Researcher: The target is an anti-sigma factor antagonist from Modestobacter: MSAPSGTRDLDVRVGMIDGGCTVTVVGEVDTLGAPVLGGCLDELLACPDVRAVELDLSGVTFLDSAGLTVLVRAHRTAEGSGRVLRLRCGTGRAVLRPLQLTGLVDVLTLADAPDGLSRHLNV

The starting antibody Fv, numbered sequentially along each chain, is: VH: QVQLVQSGAEVKKPGSSVKVSCKASGYTSDDDIVHWVRQAPGQGLEWIGVIDPFIGFTAYNQKFKGRATITADKSTSTAYMELSSLRSEDTAVYYCARSRFEDPFHISPFDVWGQGTLVTVSS VL: QIQLTQSPSSLSASVGDRVTITCSASSSVSSVYWYQQKPGKAPKAWIYKTSNLASGVPSRFSGSGSGTDYTLTISSLQPEDFATYYCQQYSNAPWTFGGGTKVEIK

Modeller: The structures and binding effects here are model predictions, so experiments might show something different.

Researcher: The first round combines heavy Ile33Tyr, Gly56Trp and Ala59Gln with light Ala93Gly. What happens?

Modeller: It ranks higher and becomes the reference. Heavy Ile33 only grazes target Leu101, whereas tyrosine lies against target Arg97 and Leu101 and hydrogen-bonds to Gln100, a plausible fit for a ring with a polar tip. Heavy Gln59 reaches further than alanine, onto target Leu101 and Thr102, and heavy Trp56 finds no lasting contact. Light Gly93 gives up a backbone hydrogen bond to target Thr102. No single mutation can take the credit.

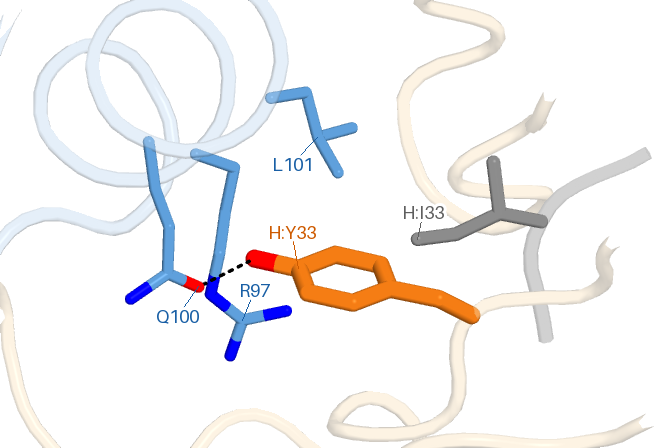
Heavy Ile33Tyr, with the old side chain in gray, the new one in orange, and target Arg97, Gln100 and Leu101 in blue. Throughout, dashed lines are the polar contacts of just the one model drawn; the text counts only contacts that most of the models share.

Researcher: What about heavy Asp52Asn and Phe57Gly with light Ser91Arg and Gly93Ala?

Modeller: Predicted affinity falls sharply. Neutral heavy Asn52 loses the salt bridge to target Arg97, and heavy Gly57 lacks the ring that covers target Leu68, Pro98, Leu101 and Thr102. The antibody shifts, light Ala93 makes no stable contact, and a new salt bridge from light Arg91 to target Asp106 apparently cannot compensate.

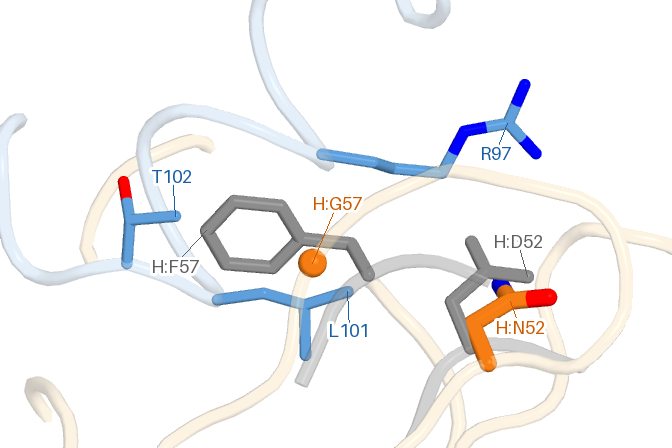
Heavy Phe57Gly and Asp52Asn near target Arg97, Leu101 and Thr102, with the old binder overlaid on the new pose.

Researcher: And heavy Asp52Thr with light Tyr90His?

Modeller: That pair ranks far lower than the reference. Heavy Thr52 rests on target Leu101 but has no charge to pair with Arg97. Light His90 loses tyrosine's faint contact with target Gln100 and Gly103. The missing salt bridge seems the likelier cause, though it is not isolated.

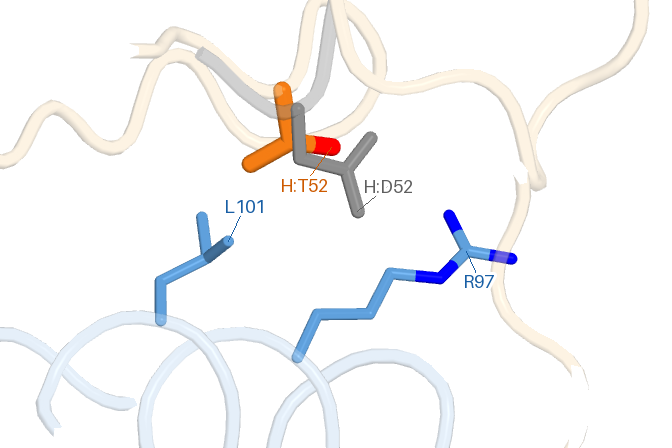
Heavy Asp52Thr beside target Arg97 and Leu101.

Researcher: How does heavy Pro104Glu fare in CDR-H3?

Modeller: Computed binding goes down. Glutamate keeps proline's contact with target Leu96 and its backbone hydrogen bond to Gln100, while heavy Phe105 gains contact with target Ala113 and Pro114. The contacts don't explain the drop; perhaps proline's rigidity helps shape the loop.

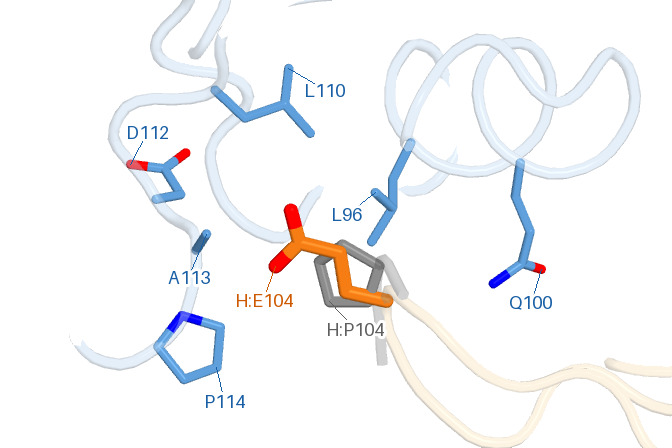
Heavy Pro104Glu with target Leu96, Gln100, Ala113 and Pro114.

Researcher: What does heavy Phe101Met do in the same loop?

Modeller: It is predicted to be strongly deleterious. The phenylalanine lies against target Leu96, Arg97 and Gln100. With methionine, the antibody cannot be placed reliably, so its contacts are unknown. A flexible chain may be a poor substitute for that flat ring, even though both are hydrophobic.

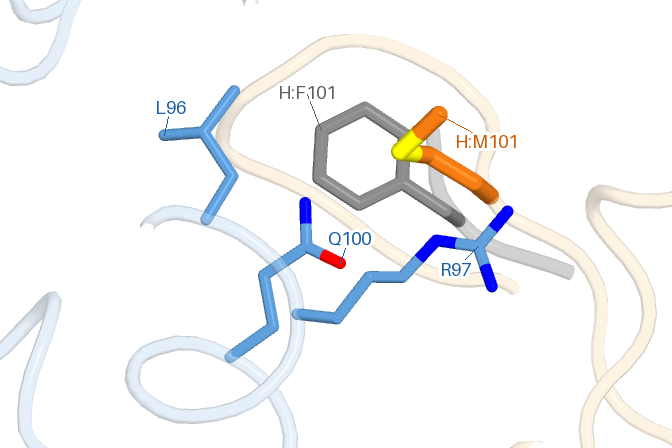
Heavy Phe101Met beside target Leu96, Arg97 and Gln100.

Researcher: And heavy Gln59Ala, in CDR-H2?

Modeller: Predicted affinity rises, making this the reference. Glutamine touches target Leu101 and Thr102; alanine, the starting residue, keeps the Leu101 contact, and light Trp95 now meets target Gln100. A small nonpolar group may fit better beside the leucine. This suggests the first round's gain comes from among its other mutations.

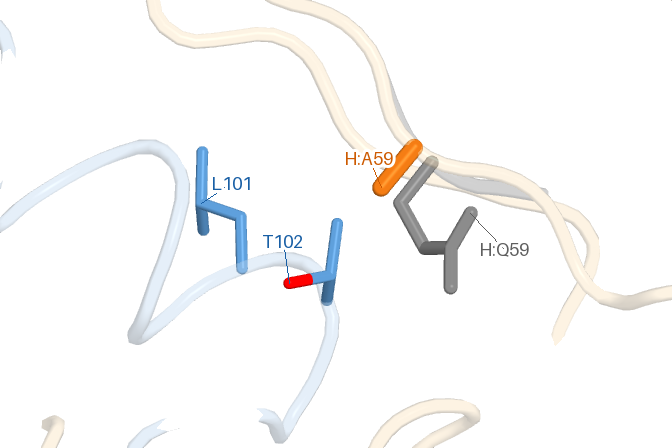
Heavy Gln59Ala beside target Leu101 and Thr102.

Researcher: What comes of heavy Asp52Leu with heavy Phe57Arg?

Modeller: Computed binding goes down steeply, and no dependable arrangement emerges. Leucine cannot replace aspartate's salt bridge to target Arg97, and arginine brings a charge where phenylalanine covers the largely nonpolar target patch around Leu68, Pro98 and Leu101. Either mismatch could be responsible.

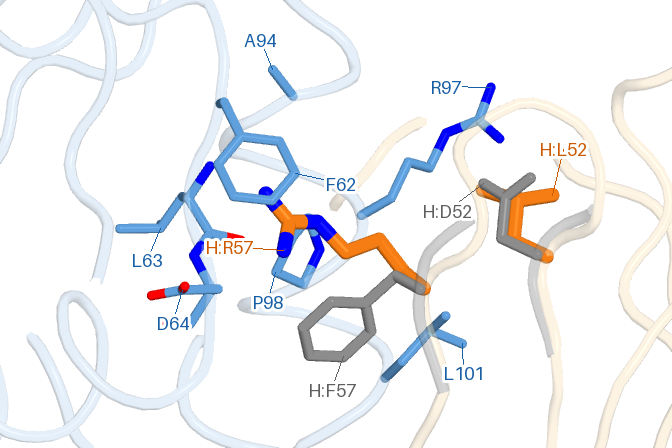
Heavy Phe57Arg and Asp52Leu overlaid on the earlier design's pose, near target Asp64, Arg97, Pro98 and Leu101.

Researcher: How about heavy His106Glu in CDR-H3?

Modeller: It ranks lower. Both residues make a backbone hydrogen bond with target Gln100. Elsewhere, heavy Phe105 reaches target Asp112, and light Tyr90 hydrogen-bonds to the target backbone at Gln100 and Gly103. However, heavy Ala59 leaves target Leu101 and light Trp95 leaves target Gln100. These mixed changes offer no clear explanation.

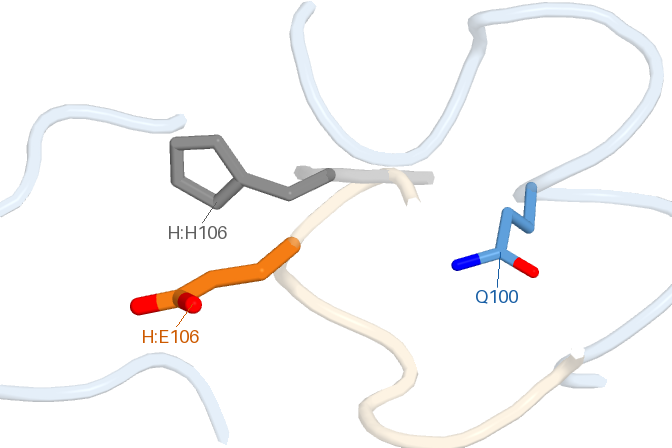
Heavy His106Glu beside target Gln100.

Researcher: And next door, heavy Ile107His?

Modeller: This mutation is predicted to diminish binding. Histidine sits against target Gln100 as isoleucine does, but that glutamine loses its backbone hydrogen bond with heavy Pro104 and its contact with light Trp95. Heavy Ala59 also parts from target Leu101. The more polar ring may unsettle its neighbours.

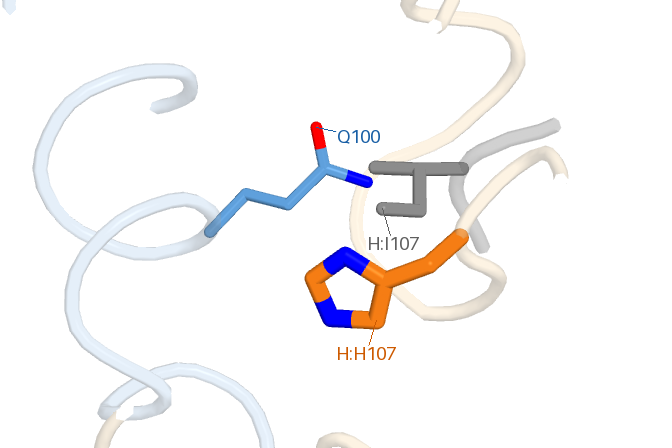
Heavy Ile107His beside target Gln100.

Researcher: What happens with heavy Asp31Glu and heavy Phe57Leu together?

Modeller: Predicted affinity falls a long way, with no trustworthy placement on the target. In the reference, heavy Asp31 forms salt bridges with target Arg93 and Arg97, and heavy Phe57 covers the nonpolar patch. Glutamate keeps the charge and leucine the hydrophobicity, so length or shape probably matters at one or both sites.

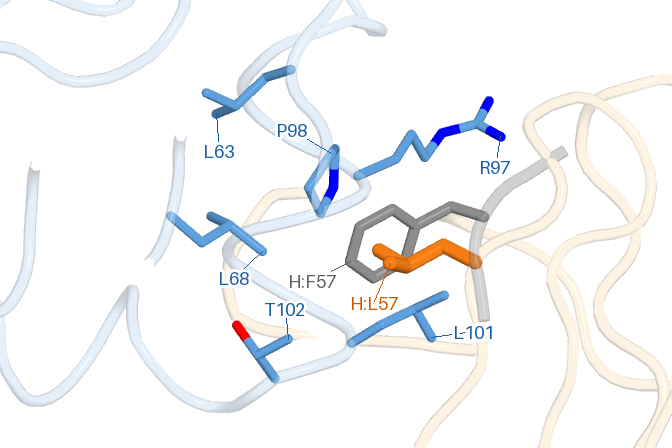
Heavy Phe57Leu with target Leu68, Pro98, Leu101 and Thr102.

Researcher: And heavy Tyr33Ile with light Ser91Tyr?

Modeller: The variant ranks far lower, and its geometry is too uncertain to read. Isoleucine removes the ring lying on target Arg97 and Leu101, along with the hydroxyl available to Gln100. Light Tyr91 adds bulk where serine just brushes target Asp106. This fits a useful role for heavy Tyr33, but the light mutation could also contribute.

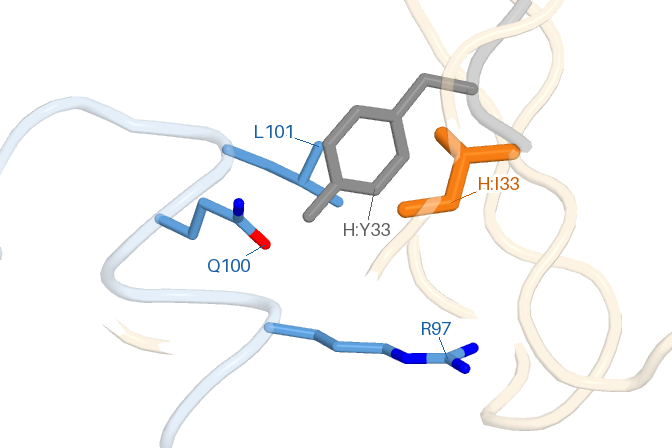
Heavy Tyr33Ile beside target Arg97, Gln100 and Leu101.

Researcher: What about heavy Phe101Leu with light Gly93Pro?

Modeller: Together they are predicted to diminish binding greatly, again leaving no reliable complex. Leucine, like methionine earlier, lacks the aromatic face that meets target Arg97 and Gln100. Proline could also constrain CDR-L3 where glycine skims target Leu101, Thr102 and Gly103. Their effects cannot be separated.

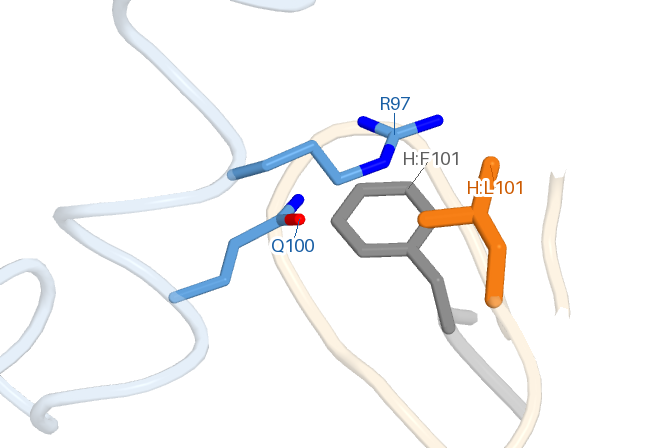
Heavy Phe101Leu beside target Arg97 and Gln100.

Researcher: How do heavy Thr58Ala and heavy Phe105Tyr fare?

Modeller: Computed binding goes up, and both enter the reference. Heavy Phe105 contacts target Val105, Leu110 and Pro114; tyrosine trades Leu110 for Ala113, keeping a ring on this nonpolar surface while adding a hydroxyl. Heavy position 58 has no consistent target contact with either residue, although it could act indirectly, so the gain belongs to the pair.

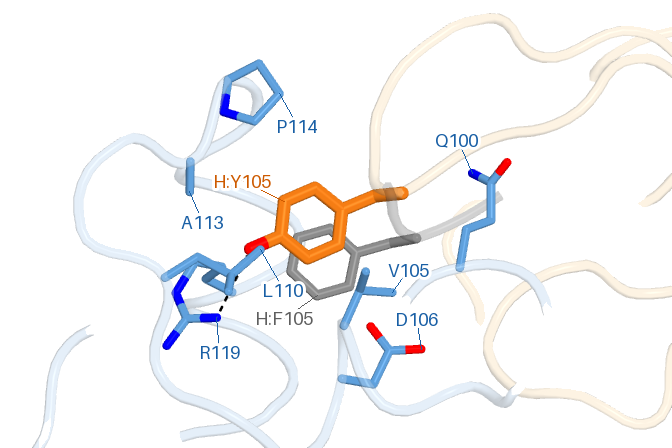
Heavy Phe105Tyr with target Val105, Leu110, Ala113 and Pro114.

Researcher: What does heavy Tyr105Asn do?

Modeller: It is predicted to be deleterious. Tyrosine's packing against target Val105, Ala113 and Pro114 gives way to glancing contact with Gln100 and Val105. Heavy Asp30 also loses its backbone hydrogen bond with target Arg97. Asparagine is probably too small and polar to cover this surface.

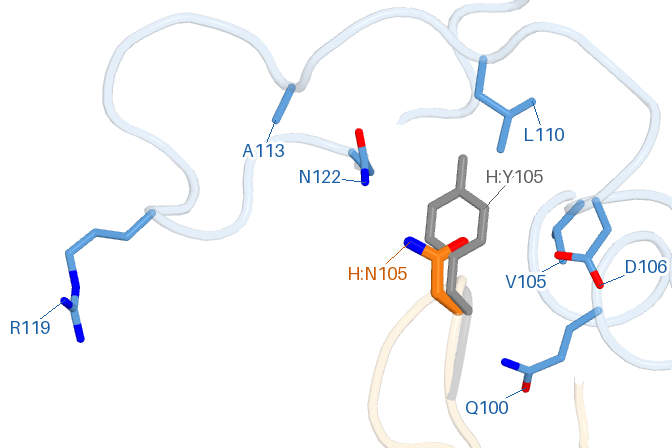
Heavy Tyr105Asn with target Gln100, Val105, Leu110 and Ala113.

Researcher: And heavy His106Glu on the current reference?

Modeller: Here it ranks far lower. The backbone hydrogen bond with target Gln100 persists. Heavy Asp52 gains packing with target Arg97, heavy Tyr105 reaches target Leu110, and light Tyr90 hydrogen-bonds to the backbone of target Gln100, but heavy Asp30 loses its salt bridge to target Arg93. That hardly explains so large a drop, though glutamate is disfavored in both backgrounds.

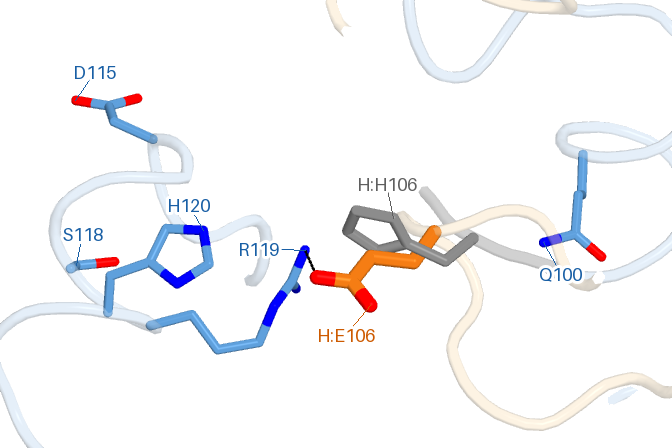
Heavy His106Glu with target Gln100, Asp115, Ser118, Arg119 and His120.

Researcher: Which design ranks highest overall?

Modeller: The one carrying heavy Ile33Tyr, Gly56Trp, Thr58Ala and Phe105Tyr with light Ala93Gly. It ranks far higher than the start, and its interface is predicted with moderate confidence. Its sequence is: VH: QVQLVQSGAEVKKPGSSVKVSCKASGYTSDDDYVHWVRQAPGQGLEWIGVIDPFIWFAAYNQKFKGRATITADKSTSTAYMELSSLRSEDTAVYYCARSRFEDPYHISPFDVWGQGTLVTVSS VL: QIQLTQSPSSLSASVGDRVTITCSASSSVSSVYWYQQKPGKAPKAWIYKTSNLASGVPSRFSGSGSGTDYTLTISSLQPEDFATYYCQQYSNGPWTFGGGTKVEIK

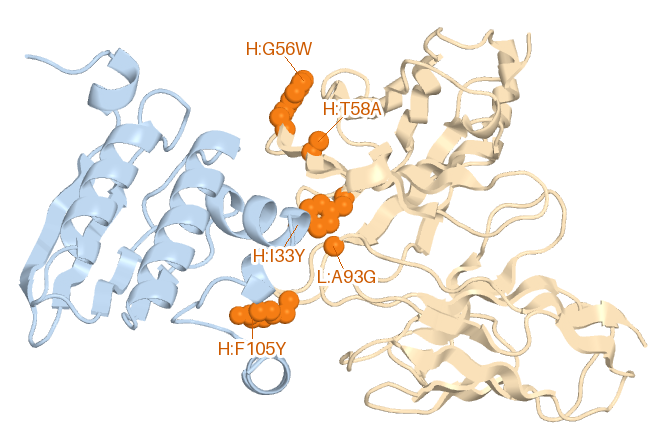
The whole final complex, with the target in pale blue, the binder in pale orange and side chains that differ from the start as orange spheres.

Researcher: What does this target want from a binder?

Modeller: The predictions favor a close fit around the target's helical stretch from Arg93 to Thr102. Short acidic side chains at heavy 30, 31 and 52 pair with its arginines. Aromatic rings suit heavy 33, 57 and 101, covering target Arg97, Pro98, Gln100 and Leu101, while another at heavy 105 covers target Val105, Ala113 and Pro114. Alanine is preferred to glutamine at heavy 59, and heavy Pro104, His106 and Ile107 are worth keeping around target Gln100.

The predictions argue against methionine at heavy 101, asparagine at heavy 105, glutamate at heavy 104 or 106, and histidine at heavy 107. Removing the charge at heavy 52 or the ring at heavy 57 also looks costly, though that evidence comes only from combined mutations.